Researcher: The target is an HTH arsR-type domain-containing protein from unclassified Chloroflexota: MDSFEALADPTRRAIVERLWTGDELTAGALAHAFPTISRPAVSKHLRVLRAAGVVRVRSHGRRRLYALDARGVAEIDAWLERYRAGWQGRFTLLRGVA

The starting minibinder is: MLEDFAEYIIKSYQSLLEEMKENFKAVVKGSLKGEGAKKLAKALIESAKIIMEKLSKLGFTDEEKKAMKKIYEEFKKELEEIVQ

Co-folded model of the target and the binder:
Amino acid sequence: MDSFEALADPTRRAIVERLWTGDELTAGALAHAFPTISRPAVSKHLRVLRAAGVVRVRSHGRRRLYALDARGVAEIDAWLERYRAGWQGRFTLLRGVA
Amino acid sequence: MLEDFAEYIIKSYQSLLEEMKENFKAVVKGSLKGEGAKKLAKALIESAKIIMEKLSKLGFTDEEKKAMKKIYEEFKKELEEIVQ
Repeated sequence: MDSFEALADPTRRAIVERLWTGDELTAGALAHAFPTISRPAVSKHLRVLRAAGVVRVRSHGRRRLYALDARGVAEIDAWLERYRAGWQGRFTLLRGVA
Repeated sequence: MLEDFAEYIIKSYQSLLEEMKENFKAVVKGSLKGEGAKKLAKALIESAKIIMEKLSKLGFTDEEKKAMKKIYEEFKKELEEIVQ
């Protein structure tokens, strides 16, 4: 599952928006932020996001802290960059024909 | 106030399209005319559409999709005007 598939779900998108500011949060804190969604459902979403490389988790003492993983955004940026680079190459060739 | 995820993506899309538009203008001002220019504009418009559709799958709200669509339509209109 890539970053695009992982972020297609509105709840996973909302979790990413919550972490976008650079905060590191426990699963409990994230579940508290989404009170209409069960704690097990939040944990499942975090597992999907982690497996896709969109979030990372680290231990700080006995707590597990979730944060954005740069790899998730980098995958989206890389996808856009392939278009940018492809078109830049074509424009360079077209200017060279003149 | 911090930029949110959707704003980041929408700005990235807009930046890419602006770059494509400026490069297109330079090529048409220089060496590429007529049917060649029209063919290139069509390819750029199709590329912009494919990119918009892929990015919209990132769990965007209807409002965010509208913002992306507006950027695409303005790009399409500008390229079509250049080749008329």

Modeller: All structures and outcomes here are predicted, not measured.

Researcher: What do the binder mutations Phe24→Met and Ile51→Thr do to binding?

Modeller: Predicted binding weakens. Met24 in helix 1 only grazes target Phe91, where the ring rested, and Thr51 in helix 2 keeps target Trp79 but loses Tyr83. Both plausibly cover this aromatic surface less well.

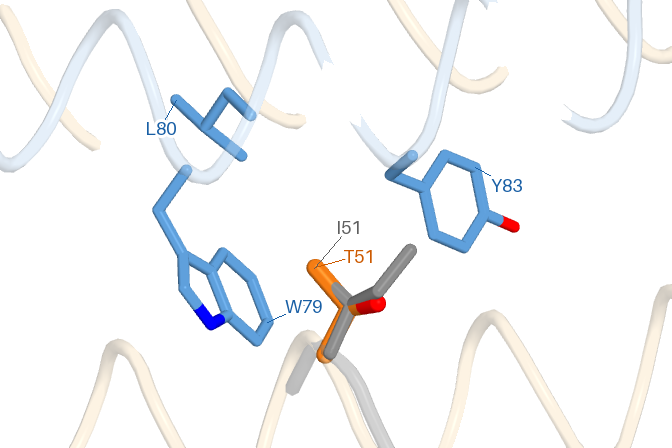
Ile51→Thr, old side chain gray and new orange, with target Trp79, Leu80 and Tyr83 in blue. Each close-up shows one of several predicted models, with close polar atoms joined by dashes; the text goes by what most predictions agree on, which may be fewer bonds.

Researcher: With Glu3→Met and Leu16→Arg, does the binder hold on differently?

Modeller: Yes, its modelled hold loosens. Position 3 keeps its backbone hydrogen bond to target Trp20. In helix 1, Arg16 leaves target Arg84 for Leu80, perhaps through charge repulsion.

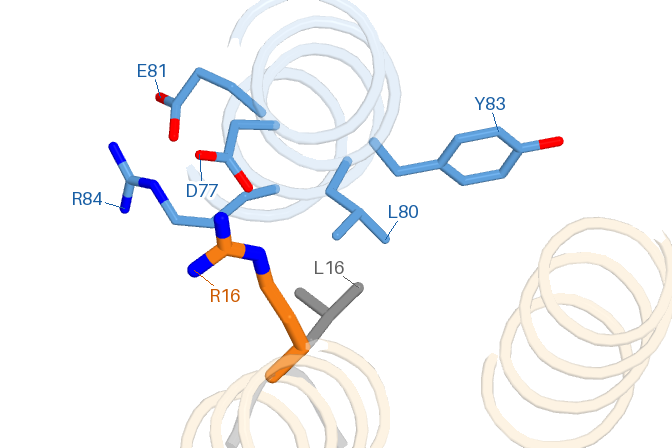
Leu16→Arg with target Leu80, Tyr83 and Arg84.

Researcher: Is binding lost with Phe5→Ala, Met20→Phe and Glu64→Tyr?

Modeller: Yes, predicted binding falls sharply. Binder Phe5 nestles among target Leu7, Arg13, Val16, Trp20 and Ile76, while alanine makes no lasting contact. Position 64 in helix 3 also loses its salt bridge to target Arg13, though position 20 retains target Trp87.

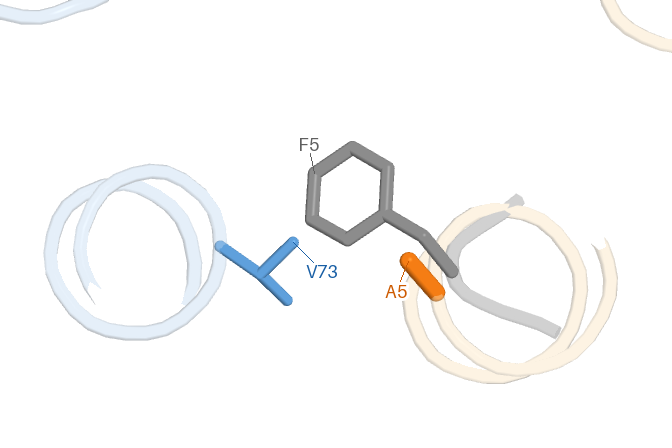
Phe5→Ala with target Val73, the old binder overlaid on the new pose.

Researcher: What follows from Phe5→Tyr, Tyr8→Phe and Phe24→Met?

Modeller: Computed binding becomes much weaker. Tyr5 loses target Ile76, Phe8 lacks the hydroxyl that bonded to target Asp77, and Met24 hardly reaches target Phe91. A hydroxyl may suit position 8 better than 5, but the effects are entangled.

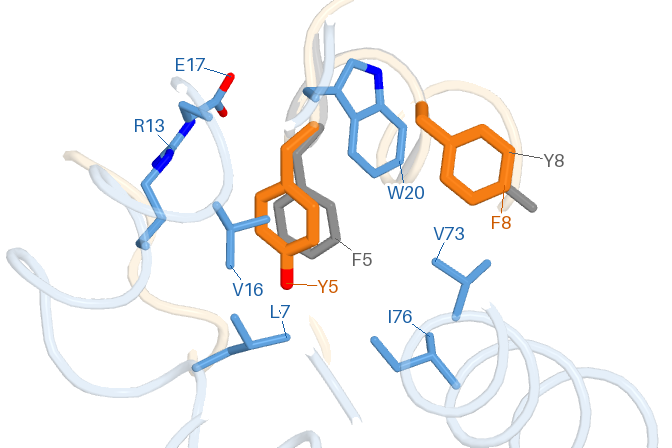
Phe5→Tyr and Tyr8→Phe with target Trp20, Val73 and Ile76.

Researcher: Do Glu3→Val and Phe60→Lys change the binder's hold?

Modeller: Yes, it is predicted to slacken. These loop positions keep their backbone bond to target Trp20 and glancing contact with target Arg13, respectively, so their own contacts don't explain it.

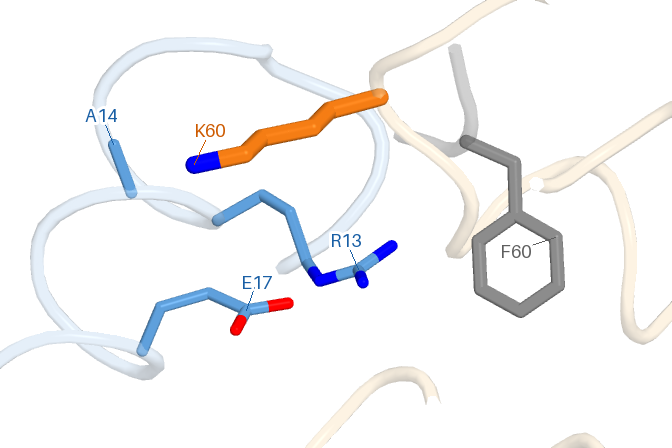
Phe60→Lys with target Arg13, Ala14 and Glu17.

Researcher: Does binding suffer with Tyr8→Asn, Met20→Gln and Gly59→Glu?

Modeller: Yes, heavily, in the prediction. Asn8 loses the bond to target Asp77 and most contact with Trp20 and Val73. Gln20 retains target Trp87. Glu59 gives up a backbone bond to target Leu7 and lies against Asp9, possibly an unfavorable pairing of acids.

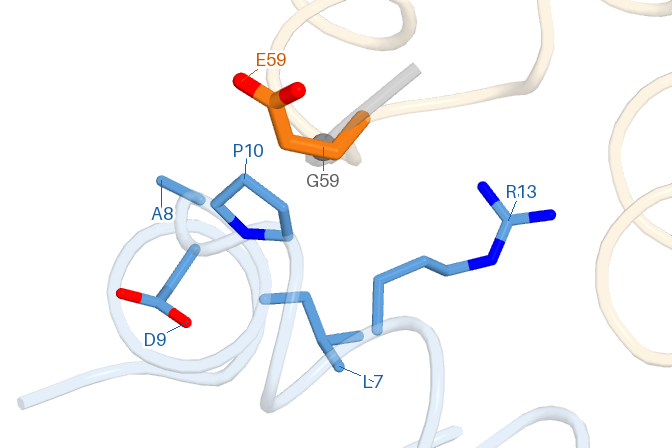
Gly59→Glu with target Leu7, Asp9 and Arg13.

Researcher: What consequence do Leu2→Pro and Lys57→Ser have?

Modeller: Predicted binding strengthens, and this variant replaces the starting design as the baseline. In the opening loop, Pro2 trades contact with target Thr21 for a backbone bond to Trp20. Ser57, like the lysine, only skims target Phe4, Leu7 and Ala8. Proline may steady the loop, though neither mutation is isolated.

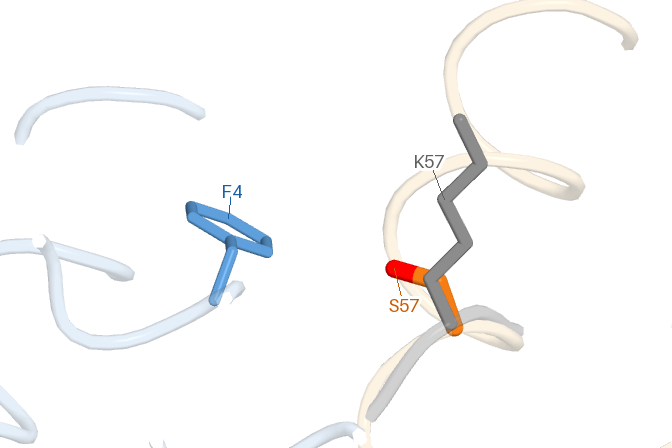
Lys57→Ser with target Phe4.

Researcher: If we swap in Asn23→Leu, Ser57→Met and Gly59→Leu, is the hold different?

Modeller: Yes, the modelled hold weakens. Leu23 keeps target Phe91 but cannot replace asparagine's hydrogen bond to Arg95. Leu59 loses the backbone bond to target Leu7, and Met57 stays peripheral.

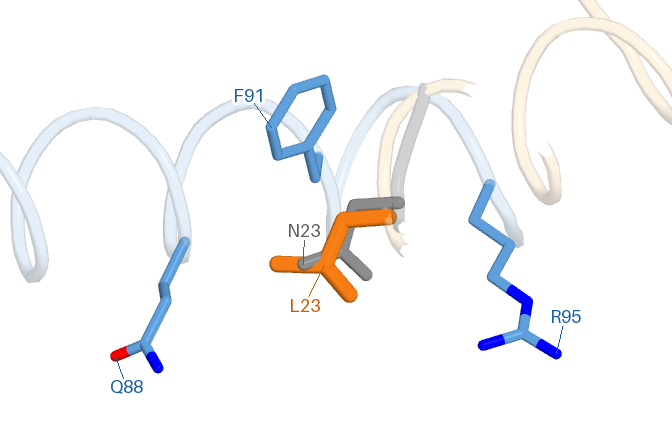
Asn23→Leu with target Gln88, Phe91 and Arg95.

Researcher: Is binding lost with Asp4→Ser, Asn23→Gly and Gly59→Ser?

Modeller: No, predicted binding improves, making this the baseline. Ser4 removes a negative charge near target Glu17 and bonds through its backbone to Trp20. Ser59 hydrogen-bonds to the backbone of target Leu7, Ala8 and Asp9, as a small polar side chain can. Together these may outweigh Gly23 losing the bond to target Arg95.

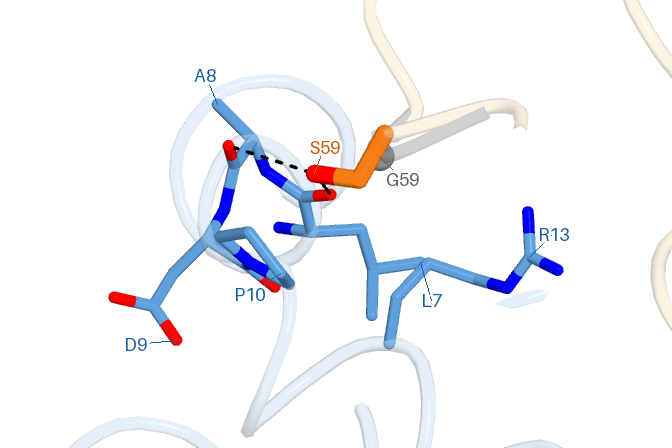
Gly59→Ser with target Leu7, Ala8, Asp9 and Arg13.

Researcher: How do Phe5→Val, Leu16→Trp and Leu55→Ser affect binding?

Modeller: It is predicted to be far weaker. Val5 touches only target Glu17 and Trp20, and Ser55 in helix 2 lets go of target Phe4 and Leu80. Trp16 adds target Leu80 and Tyr83, apparently too little to repay the lost hydrophobic contact.

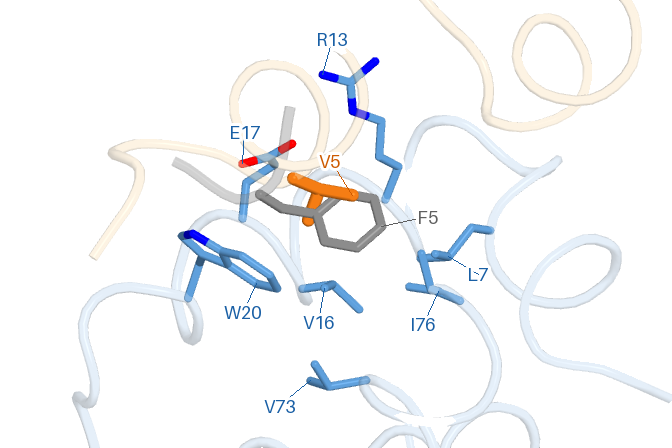
Phe5→Val with target Leu7, Val16, Glu17 and Trp20.

Researcher: Does the binder grip differently with Leu55→Glu and Glu64→Arg?

Modeller: Yes, its computed grip is much poorer. Glu55 loses target Phe4 and puts a charge against nonpolar Leu80. Arg64 forfeits the salt bridge to target Arg13, which may now repel it.

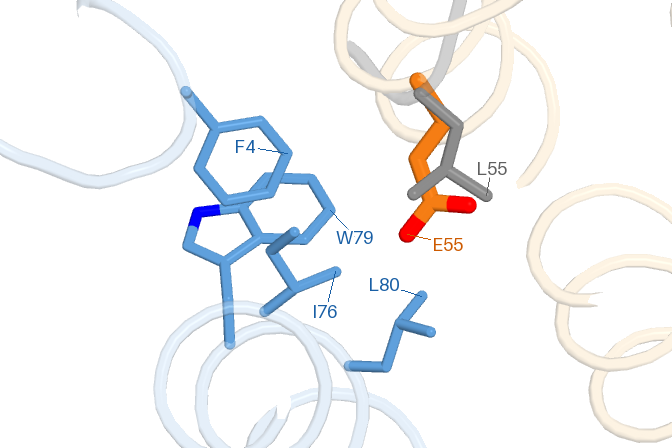
Leu55→Glu with target Phe4, Trp79 and Leu80.

Researcher: Does binding decline with Glu3→Ser, Gly23→Asp and Phe24→Asp?

Modeller: Yes, a steep decline is predicted, although Asp23 gains target Phe91 and a salt bridge to Arg95. Positions 3 and 24 lose their faint contacts, and binder Ser4 loses its bond to target Trp20. Adjacent aspartates might also destabilize helix 1.

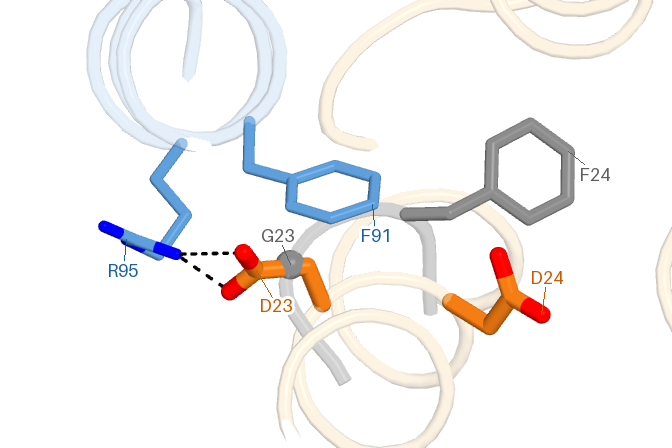
Gly23→Asp and Phe24→Asp with target Phe91 and Arg95, the old binder overlaid on the new pose.

Researcher: What is the effect of Glu3→Asp, Tyr8→Lys and Phe24→Tyr?

Modeller: Modelled binding weakens. Lys8 still meets target Trp20 and Val73 but loses Asp77 despite their opposite charges. Asp3 gains a backbone bond to target Trp20 while binder Pro2 and Ser4 lose theirs. Tyr24 remains marginal.

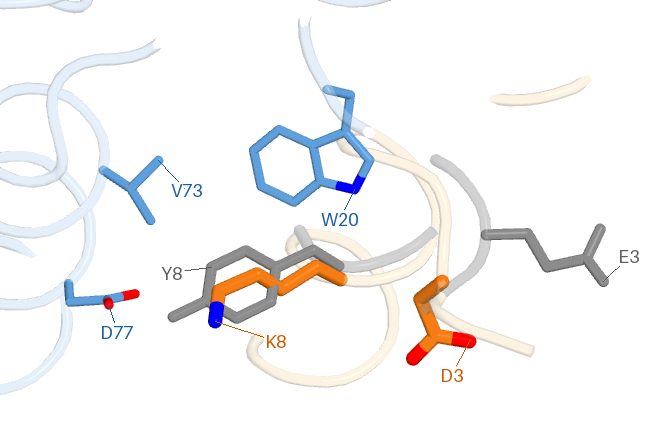
Tyr8→Lys and Glu3→Asp with target Trp20, Val73 and Asp77.

Researcher: Do Glu19→Asp and Ala43→Arg alter the hold?

Modeller: Not really; it is predicted to be about the same, so the baseline stays. The shorter Asp19 preserves the salt bridge to target Arg84, suggesting charge matters more than reach. Arg43 in helix 2 only brushes target Trp87, where alanine sat snugly.

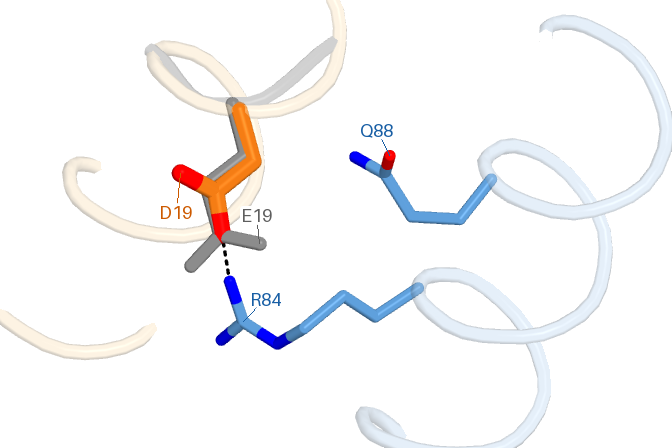
Glu19→Asp with target Arg84 and Gln88.

Researcher: Is binding lost with Gly23→Tyr and Leu58→Glu?

Modeller: Yes, computed binding drops greatly. Tyr23 gains target Gln88 and Phe91, but loop residue 58 abandons target Phe4, Leu7 and Ile76, a greasy patch probably unsuited to a carboxylate. Neighboring Ser59 also loses part of its hydrogen bonding.

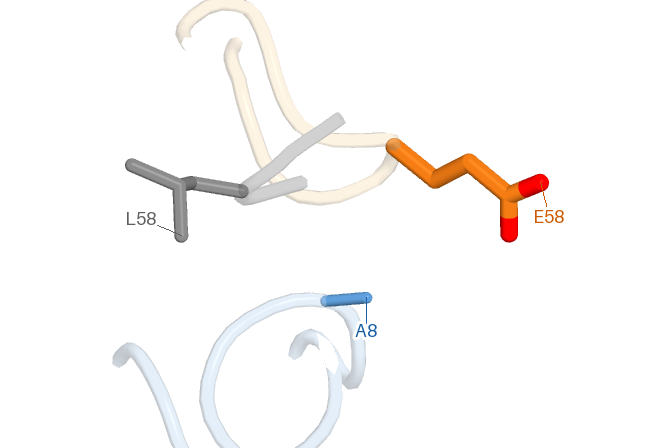
Leu58→Glu with target Ala8, the old binder overlaid on the new pose.

Researcher: What happens with Phe5→Asn, Leu16→Asp and Met20→Arg?

Modeller: Expected binding becomes far weaker. No reliable bound arrangement emerges, so the new contacts are unknown. Helix 1 presumably misses the hydrophobic side chains that met target Trp20, Arg84 and Trp87.

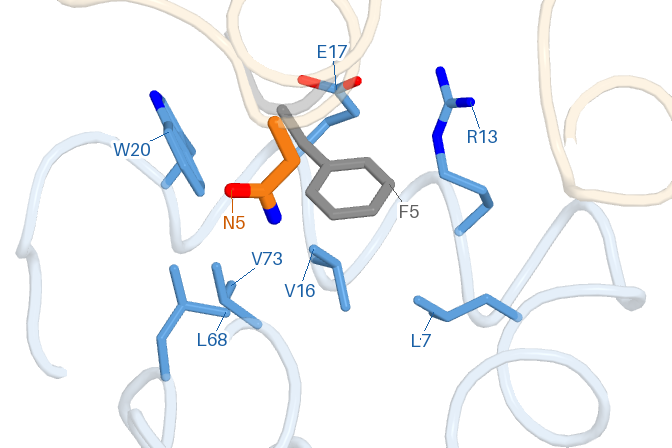
Phe5→Asn with target Leu7, Val16 and Trp20, the variant overlaid on the earlier design's pose.

Researcher: With Ser4→Thr, Ile51→Phe and Leu58→Met, does the hold change?

Modeller: Yes, the predicted hold loosens. Thr4 and Met58 preserve their predecessors' contacts. Phe51 adds target Leu80, while binder Leu55 loses target Phe4 and Leu80, so the larger ring may crowd its neighbor.

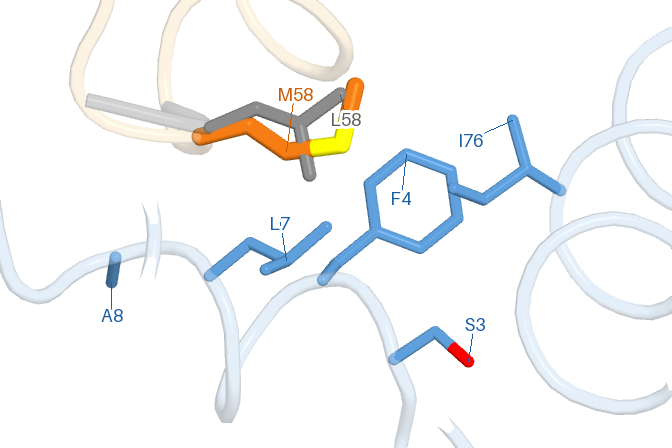
Leu58→Met with target Phe4, Leu7 and Ile76.

Researcher: Do Glu19→Lys and Leu44→Tyr cost binding?

Modeller: Yes, the predicted cost is large. Lys19 still touches target Arg84, but like charges replace the salt bridge. Tyr44 keeps target Trp87 and Phe91, yet its bulk may explain why binder Leu40 loses target Trp87.

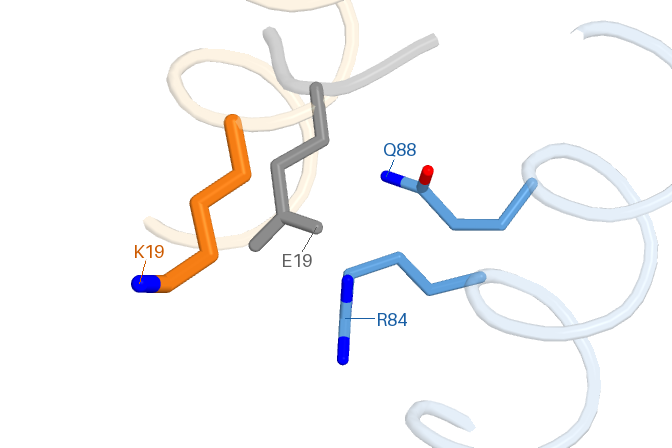
Glu19→Lys with target Arg84 and Gln88.

Researcher: What do Ser4→Gly, Leu16→Phe and Leu58→Glu do?

Modeller: Computed binding weakens. Gly4 loses the backbone bond to target Trp20, and Glu58 again leaves the hydrophobic patch. Phe16 adds target Leu80 and Tyr83, which might cushion the loss.

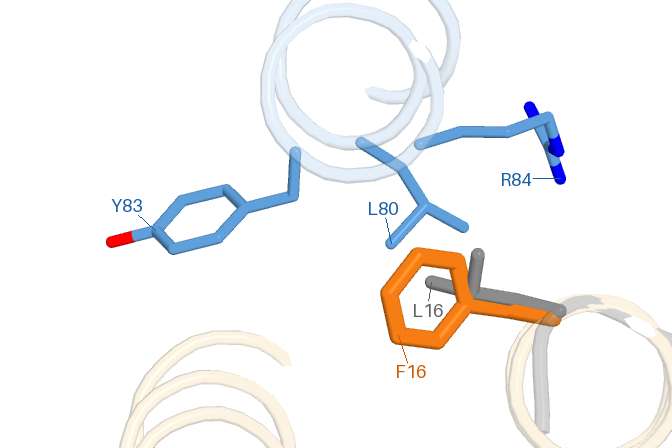
Leu16→Phe with target Leu80, Tyr83 and Arg84.

Researcher: Which design is best overall?

Modeller: The predictions favor the baseline carrying Leu2→Pro, Asp4→Ser, Asn23→Gly, Lys57→Ser and Gly59→Ser: MPESFAEYIIKSYQSLLEEMKEGFKAVVKGSLKGEGAKKLAKALIESAKIIMEKLSSLSFTDEEKKAMKKIYEEFKKELEEIVQ

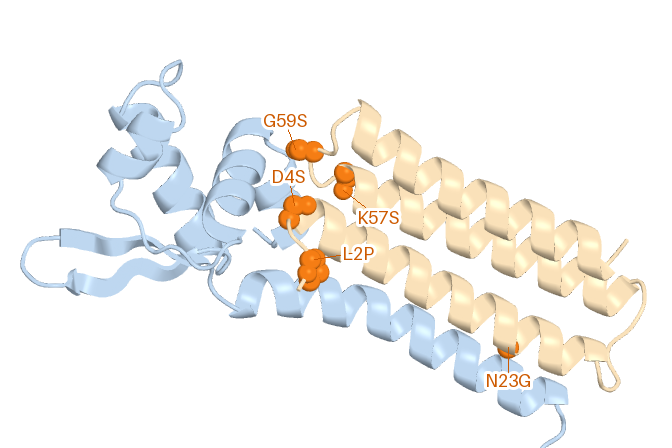
The final complex, target pale blue and binder pale orange, with side chains changed from the start as orange spheres.

Researcher: What does this target want from a binder?

Modeller: Mutations come in groups, so individual roles are inferred. The predictions favor Phe5 in the pocket around target Val16 and Trp20, Tyr8 bonding to target Asp77, and aliphatic Ile51, Leu55 and Leu58 over target Phe4, Leu7, Trp79 and Leu80. Nonpolar binder Met20, Leu40 and Leu44 cover target Trp87.

Around these, they favor acids at binder positions 19 and 64, facing target Arg84 and Arg13 respectively, and small polar residues at loop positions 4 and 59. They disfavor shrinking or charging the hydrophobic anchors, reversing those acids' charges, and probably adding bulk at binder positions 44 and 51.